Engineer: A phenylalanine sits on a helix in the middle of this site, offering an aromatic face to a binder. The target is a DUF4142 domain-containing protein from a Betaproteobacteria bacterium: MSKINRLSLVASLCLALTGAISAAEGTWQDESQPKPASQGLSRDAQRALICQTVADLAAFQVGMLIRDDARESRQAISPEGMQILRQIRLTEGLASAAFDKLAPQADHDSMYLDAVRKMQAYLNEDRDGADESTRQLVPVCQRTYGQMAAIGELSEDQVQLAEDASRESVAKLTEELQGRPAR

The starting binder is a nanobody, numbered sequentially rather than by an antibody scheme: QVQLQESGGGLVQAGGSLRVSCAASGRVSGIDVIAWFRQAPGKEREFLAAMLFNGGTDYGDSVRGRFTISRDYAKNSVDLQLDGLRPEDTAVYYCAAVRAAVGPSRPEFYDYWGQGTQVTVSS

Predicted complex (target, then binder):
């Protein structure tokens, strides 16, 4: 792809991030809801949660494409595809770590499940739009939380956990495609 | 890190219905597939149905049209509605999960398993 295509994609992702946050998370339309006894989520925490959810969906979609391609062809597993999957799974873990830093008093698990519910409702309403938003948001999420990790804004333990989880996910798919049983 | 708990099994007469539920707790982020299997005495585990992260579903041939998989986000559960039950459906029903987009029908690819719930269908 040319530099022109990359710049156009980045500009589209910036615009779609605003729209995708609004579409994937109902909190914009629910801003009038009373806050709990604690504080509500900051915009940065909301973005981290959306990126965690978007990265989970993207990793699932890429994993499905890799598996389907390998099953239809006798070609070797694409190292480039596996690296893309690994980076998306890493982004999921880094966004999760960023959420914990930005909203340390929040019930992360409960809020993640609610974000997944909203994302899947969006998929049911407009699959093509949701898939496009996910594809556009992933690079933005990767840069955002990759930069946070690189400048030391995330704990080293959480970064290592995200790295380990990303490798495990790729290893599991590789084992399935090579016919090895799951352990 | 992920714990799965089945519930809803029991004794039912042929032609009856049951709903079994798989509640997931712990670190649920990154789970791509949650599936139901069953195992009758003396048989291997048999794939019944799967719920994929994107909401997609898949069914084993023996239960297609009779069993329905669904997700309950409030309870964080994946449920299997068992309709038109027959004595041949008597088995322990297991929930399983994995953090990869694997093909859903092979039990050896699942890393997390519940303890199972007994479903018994009388004549």
């Amino acid at each position: 792809m040319s530099k022109i295509n990359r710049l156009s994609l980045v500009a589209s992702l910036c615009l779609a991030l605003t729209g995708a946050i609004s579409a994937a998370e109902g909190t914009w339309q629910d801003e009038s809801q009373p806050k709990p006894a604690s504080q509500g989520l900051s915009r940065d925490a909301q973005r981290a949660l959306i990126c965690q959810t978007v990265a989970d969906l993207a990793a699932f979609q890429v994993g499905m494409l890799i598996r389907d391609d390998a099953r239809e062809s006798r070609q070797a597993i694409s190292p480039e595809g596996m690296q893309i999957l690994r980076q998306i799974r890493l982004t999921e873990g880094l966004a999760s770590a960023a959420f914990d830093k930005l909203a340390p008093q929040a019930d992360h698990d409960s809020m993640y499940l609610d974000a997944v519910r909203k994302m899947q409702a969006y998929l049911n309403e407009d699959r093509d739009g949701a898939d496009e938003s996910t594809r556009q948001l992933v690079p933005v999420c990767q840069r955002t939380y990759g930069q946070m990790a690189a400048i030391g804004e995330l704990s080293e333990d959480q970064v290592q956990l995200a790295e380990d989880a990303s490798r495990e996910s790729v290893a599991k798919l590789t084992e399935e495609l090579q016919g090895r049983p799951a352990r | 890190q992920v714990q799965l708990q089945e519930s809803g099994g029991g004794l039912v007469q042929a032609g009856g219905s049951l709903r079994v539920s798989c509640a997931a707790s712990g670190r649920v982020s990154g789970i791509d597939v949650i599936a139901w299997f069953r195992q009758a005495p003396g048989k291997e585990r048999e794939f019944l149905a799967a719920m994929l992260f994107n909401g997609g579903t898949d069914y084993g041939d023996s239960v297609r049209g009779r069993f329905t998989i669904s997700r309950d986000y409030a309870k964080n559960s994946v449920d299997l509605q068992l309709d038109g039950l027959r004595p041949e459906d008597t088995a322990v029903y297991y929930c399983a999960a994995v953090r990869a987009a694997v093909g859903p029908s092979r039990p050896e690819f699942y890393d997390y398993w519940g303890q199972g719930t007994q479903v018994t269908v009388s004549s």

How do they meet?

Analyst: Every structure and binding effect here is computed, and none is measured. That phenylalanine is target Phe60, and all three binder CDRs reach it. CDR1 also lies against target Tyr112 and Leu113, CDR2 extends toward Val116 and Gln120, and CDR3 runs along Lys172 and Glu176. This starting design is the current lead.

Engineer: What happens with Asn54→Ser + Pro104→Glu + Asp111→Gly in the binder?

Analyst: Predicted affinity falls sharply, and no reliable pose emerges. In the lead, Asn54 of CDR2 rests against target Phe60, while in CDR3 Pro104 grazes target Arg67 and Asp111 forms a salt bridge with Lys172. Losing that charge pair or loosening the loop could be costly, but the mutations cannot be separated.

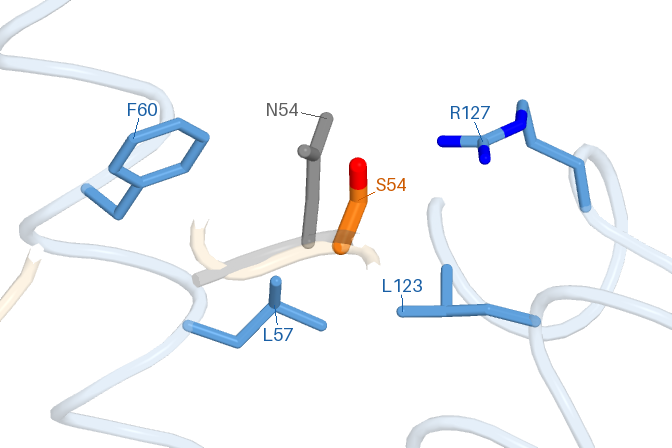
Asn54→Ser overlaid on the earlier pose near target Leu57 and Phe60, with the old side chain gray, the new one orange and target residues blue. In every panel, a dashed line is a polar contact in that particular model; the description keeps to bonds found in a majority of the models.

Engineer: And Asn54→Gln + Ala101→Trp?

Analyst: The calculation strongly disfavors the pair and cannot place the binder with confidence. Ala101 in CDR3 normally nestles against target Phe60, Gly63 and Met64, with its backbone hydrogen-bonded to Arg67. Tryptophan may be too bulky there, though the longer glutamine beside Phe60 could also contribute.

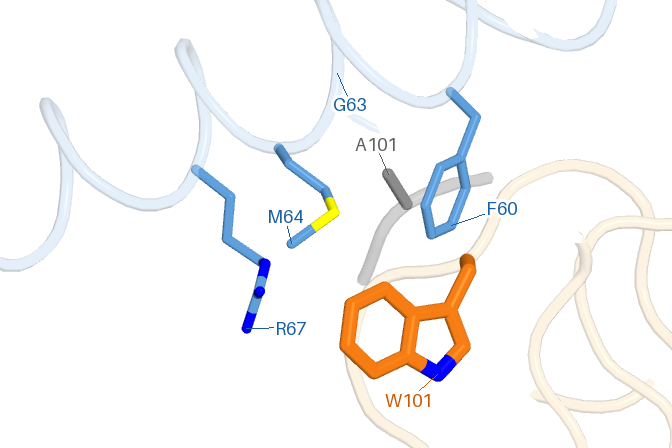
Ala101→Trp with target Phe60, Gly63, Met64 and Arg67.

Engineer: What about Gly26→Ala alone?

Analyst: Computed binding goes far down, leaving no trustworthy pose. Gly26 in CDR1 only brushes target Asp109, so contacts do not explain this. The loop may need a backbone shape that glycine adopts most easily.

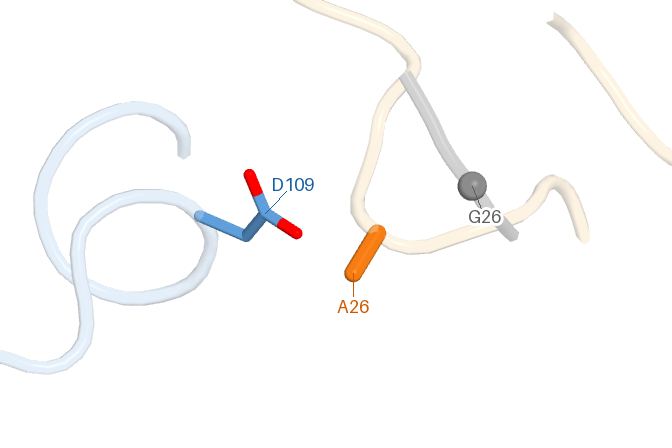
Gly26→Ala overlaid on the earlier pose near target Asp109.

Engineer: How does Asp32→Leu fare?

Analyst: It is predicted to strengthen binding and becomes the current lead. Asp32 in CDR1 touched target Phe60 and formed a salt bridge with Arg89. Leucine gives up the bridge but lies against Asp56, Ala59 and Phe60, suggesting that nonpolar coverage is worth more here. Target Arg89 now hydrogen-bonds to the backbones of binder Gly30 and Arg99. Two other hydrogen bonds go: binder Ser29 to target Asp56, and binder Val102 to target Arg67.

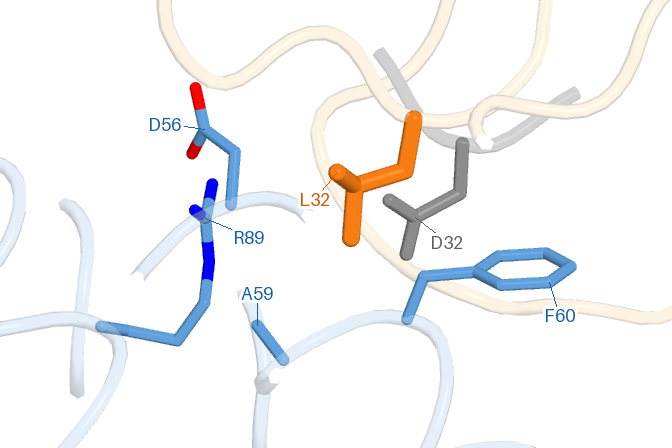
Asp32→Leu with target Asp56, Ala59, Phe60 and Arg89.

Engineer: On that background, what does Val28→Ile + Arg106→Asn do?

Analyst: Predicted affinity rises, so both mutations enter the current lead. In CDR1, the larger Ile28 keeps valine's contacts with target Tyr112 and Leu113 and also reaches Asp109, although a salt bridge from binder Arg27 to target Glu92 is lost. Position 106 in CDR3 has no stable target contact before or after. Fuller packing is a plausible cause, but neither mutation is assessed alone.

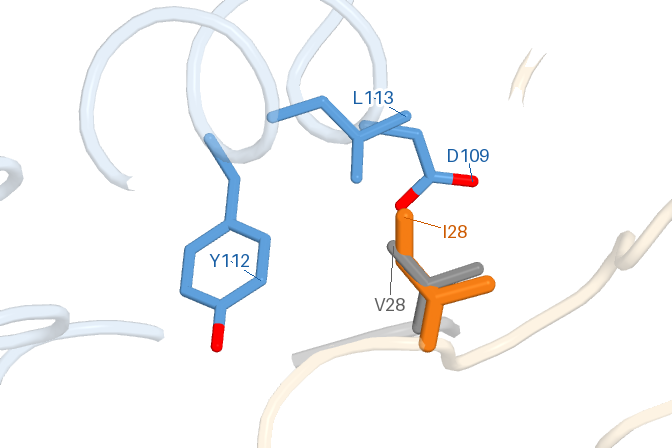
Val28→Ile with target Asp109, Tyr112 and Leu113.

Engineer: What comes of Ser29→Arg + Gly55→Pro?

Analyst: This design is heavily disfavored by the calculation. Ser29 hydrogen-bonded to target Gln52 and Glu92 and touched Tyr112. Arginine instead meets His108 and forms salt bridges with Asp100 and Asp109. In CDR2, position 55 trades a faint contact with target Gln120 for one with Arg127. The pose shifts, pulling binder Ile28 off target Tyr112 and breaking the Gly30 backbone bonds to target Asp56 and Arg89. Either mutation could be displacing the binder, and the new charge pairs do not appear to compensate.

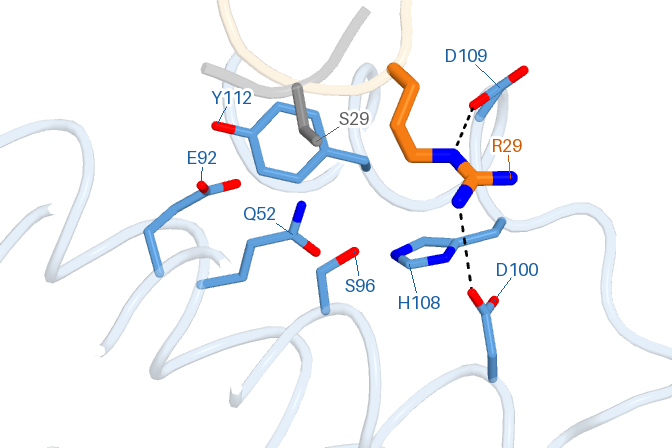
Ser29→Arg with target Gln52, Glu92, Asp100, His108, Asp109 and Tyr112.

Engineer: Suppose the mutation is Leu32→Pro?

Analyst: Computed binding drops steeply, and the pose becomes uncertain. Proline probably cannot match leucine's reach across target Asp56, Ala59 and Phe60, and its ring may distort the CDR1 backbone.

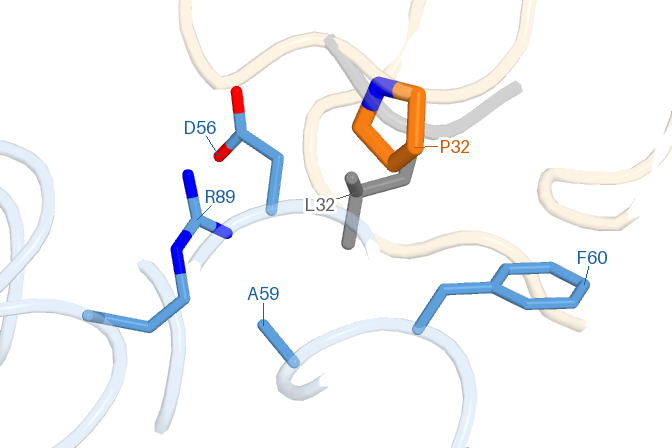
Leu32→Pro overlaid on the earlier pose near target Asp56, Ala59 and Phe60.

Engineer: How about Phe53→Leu + Ala101→Ile?

Analyst: Together they are predicted to weaken binding greatly, with no dependable pose. In the lead, Phe53 of CDR2 sits among target Asp56, Leu57, Phe60, Val116 and Met119, and its backbone hydrogen-bonds to Gln120. Leucine may underfill that space, while isoleucine may crowd the spot Ala101 occupies over target Gly63. Either would fit the result.

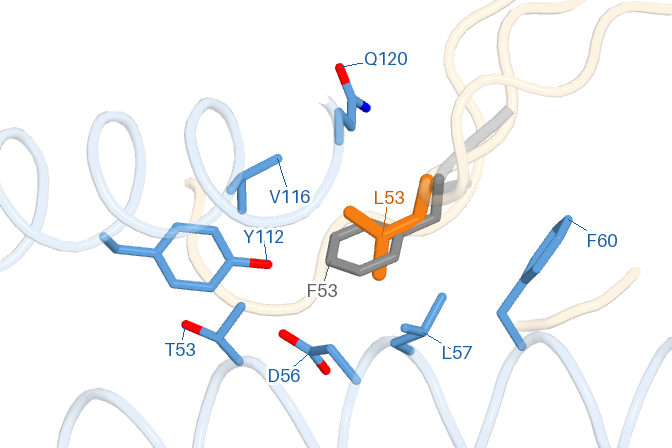
Phe53→Leu with target Asp56, Leu57, Phe60, Val116 and Gln120.

Engineer: What is the result for Leu52→Ile + Asn54→His + Ala100→His?

Analyst: Predicted affinity falls a long way. Both CDR2 replacements still touch target Phe60, while position 100 in CDR3 moves from target Lys172 to Glu168 and Ser169. The neighbors change too: binder Phe53 loses target Phe60, Leu32 loses Ala59, and the Gly30 backbone loses Arg89. The combination seems to disturb the fit around the central ring, though no single mutation can be blamed.

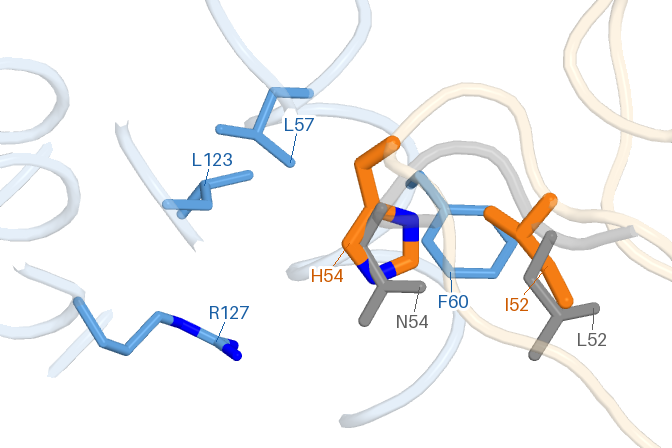
Asn54→His and Leu52→Ile with target Leu57, Phe60, Leu123 and Arg127.

Engineer: And Leu52→Asn by itself?

Analyst: The calculation strongly disfavors it and finds no convincing pose. Leu52 lies against target Phe60, and asparagine is similar in size but polar. That suggests the position needs a nonpolar surface, and the earlier design with isoleucine leaves open that shape matters too.

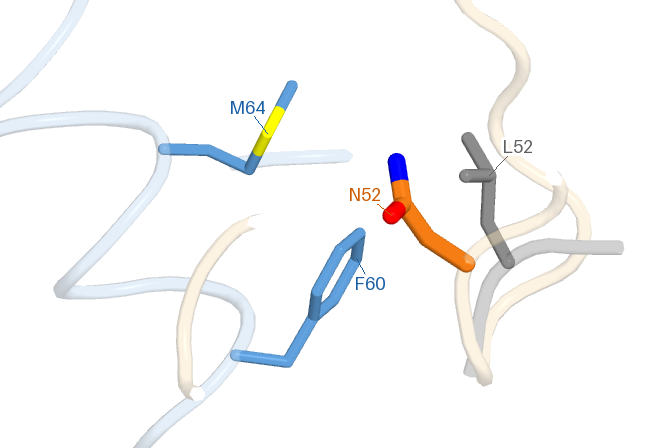
Leu52→Asn with target Phe60 and Met64.

Engineer: What does Gly26→Arg give?

Analyst: Computed binding goes down sharply, without a reliable pose. Arginine might seem a natural partner for target Asp109, which the glycine skims. Yet small and large replacements both fare badly, which points toward a need for glycine's flexibility or lack of bulk.

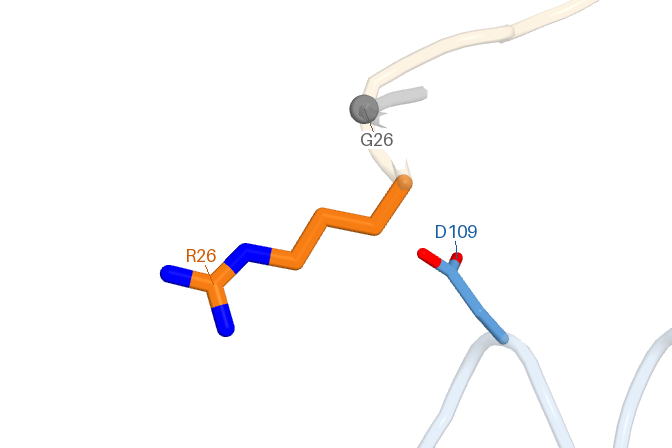
Gly26→Arg overlaid on the earlier pose near target Asp109.

Engineer: What about Phe53→Arg?

Analyst: It is predicted to weaken binding severely, and the binder's placement becomes unclear. Target Asp56 offers an opposite charge, but Leu57, Phe60, Val116 and Met119 make the surroundings mostly hydrophobic. Arginine probably pays to bury its charge while losing the fit of the flat ring.

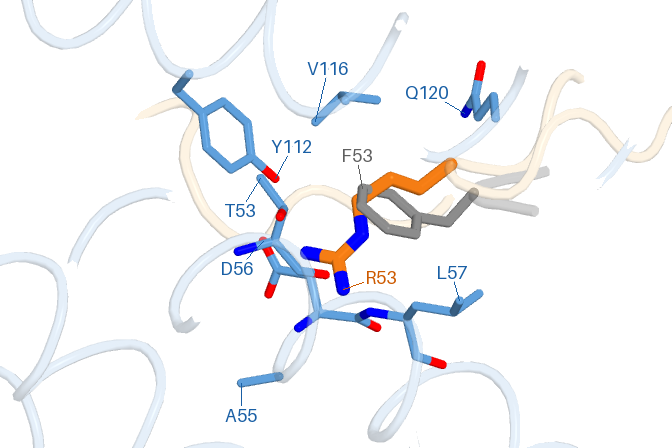
Phe53→Arg overlaid on the earlier pose near target Asp56, Leu57, Val116 and Gln120.

Engineer: How does Ser29→Trp + Asp58→Glu + Phe109→His compare?

Analyst: The calculation favors it, and all three mutations join the current lead. Trp29 gives up serine's hydrogen bonds to target Gln52 and Glu92 but spreads across Gln52, His108, Asp109 and Tyr112. Position 58 in CDR2 has no lasting target contact in either form. In CDR3, His109 keeps phenylalanine's contact with target Glu176, loses Ala182 and adds a backbone hydrogen bond to Lys172. The broad tryptophan surface may help, but its share is not isolated.

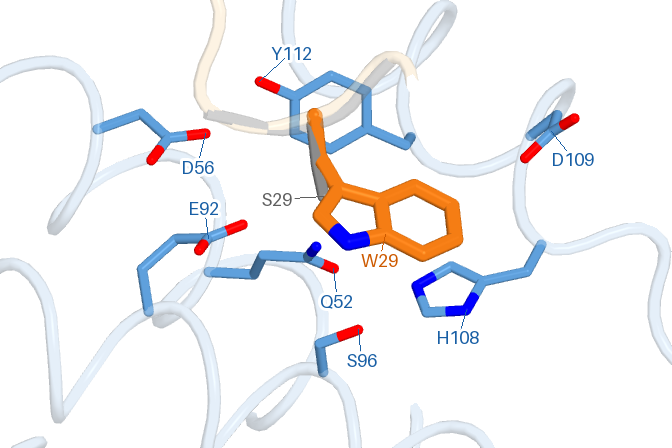
Ser29→Trp with target Gln52, Glu92, His108, Asp109 and Tyr112.

Engineer: What happens with Leu32→Arg + Leu52→Phe + Gly103→Ala?

Analyst: Predicted affinity plunges, and no credible pose remains. Both leucines lie against target Phe60, where added charge or bulk could spoil the fit. Gly103 in CDR3 hydrogen-bonds through its backbone to target Glu176, an arrangement alanine might strain. Their separate effects are unknown.

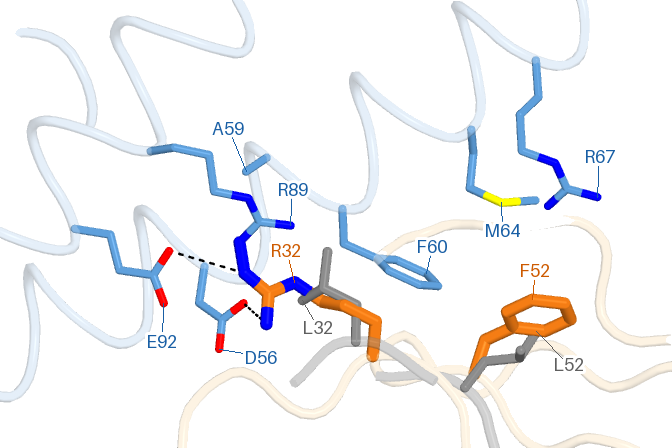
Leu32→Arg and Leu52→Phe with target Asp56, Ala59, Phe60, Met64 and Arg89.

Engineer: And Leu32→Gly + Gly55→Met + Glu108→Ala?

Analyst: Computed binding goes down by a wide margin. Gly32 hardly reaches target Phe60 and loses Asp56 and Ala59. Met55 only grazes target Leu57 and Gln120, without the backbone bond to Gln120 that glycine makes in the lead. In CDR3, Ala108 drops a faint contact with target Lys172. Binder Gly30 gains a backbone bond to target Glu92, but Phe53 loses Met119, Asn54 loses Phe60 and Arg99 loses Ser169. Thinner central packing is a plausible cause, shared among the mutations in unknown proportions.

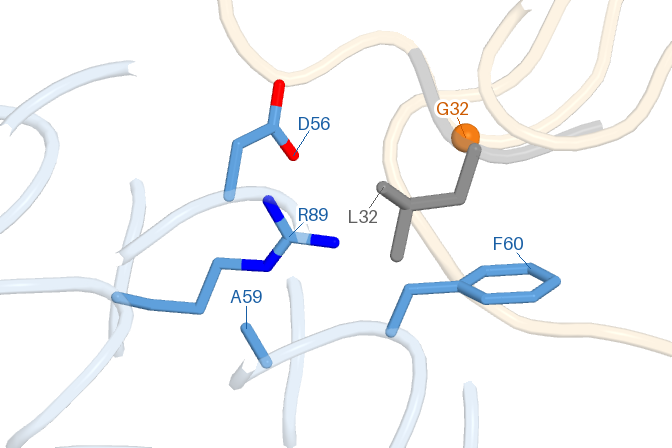
Leu32→Gly with target Asp56, Ala59, Phe60 and Arg89.

Engineer: What does binder His109→Leu do?

Analyst: Predicted affinity is essentially unchanged, so the current lead keeps histidine. Leucine retains the backbone hydrogen bond to target Lys172 and the contact with Glu176, and also touches Glu175. Since that bond uses the main chain, histidine's ring appears dispensable.

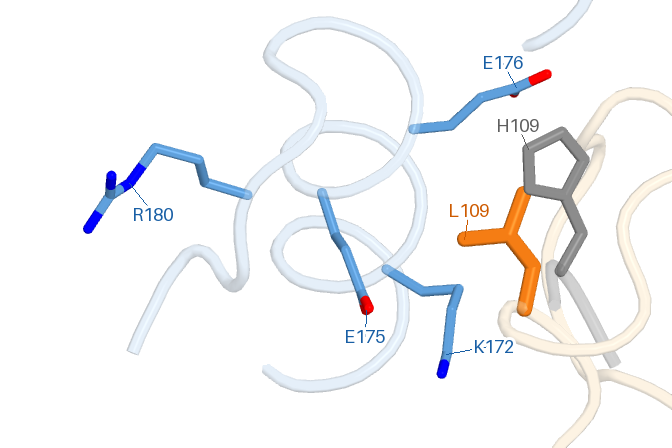
His109→Leu with target Lys172, Glu175, Glu176 and Arg180.

Engineer: Which design is best overall?

Analyst: The one carrying Val28→Ile + Ser29→Trp + Asp32→Leu + Asp58→Glu + Arg106→Asn + Phe109→His. Its predicted binding is far stronger than the starting design's, and its interface is modelled with confidence. Its sequence is: QVQLQESGGGLVQAGGSLRVSCAASGRIWGILVIAWFRQAPGKEREFLAAMLFNGGTEYGDSVRGRFTISRDYAKNSVDLQLDGLRPEDTAVYYCAAVRAAVGPSNPEHYDYWGQGTQVTVSS

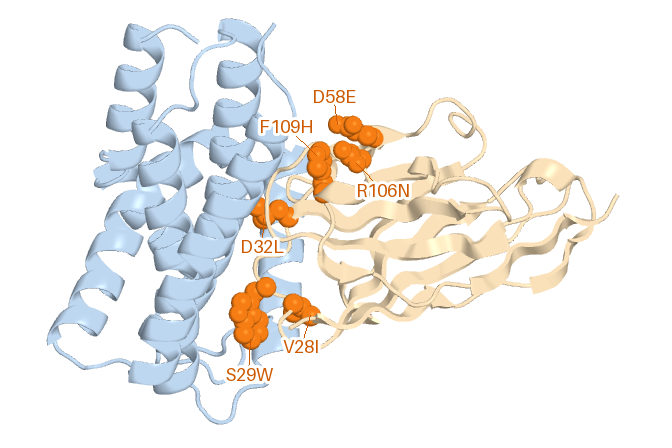
The whole final complex, with the target pale blue, the binder pale orange and side chains that differ from the start as orange spheres.

Engineer: So what does this target want from a binder?

Analyst: The predictions favor close, mostly nonpolar packing around target Phe60. Binder Leu32 is the best-supported gain, outperforming a salt-bridging aspartate. Leu52 and the aromatic Phe53 complete that core, and the single mutations to a polar or charged residue there are strongly disfavored. Small Ala101 over target Gly63 and Asn54 beside Phe60 look worth keeping, though that evidence comes from combined mutations.

Near target Tyr112, the favored designs carry the larger hydrophobic Ile28 and Trp29, each introduced alongside other changes. Along target Lys172 and Glu176, they keep the salt bridge from binder Asp111 and backbone hydrogen bonds from positions 103 and 109, where 109 accepts histidine or leucine.

The predictions argue against replacing binder Gly26, putting proline at 32, or adding arginine merely because a target acid is nearby. Less firmly, they also favor leaving binder Gly55 and Gly103 as they are.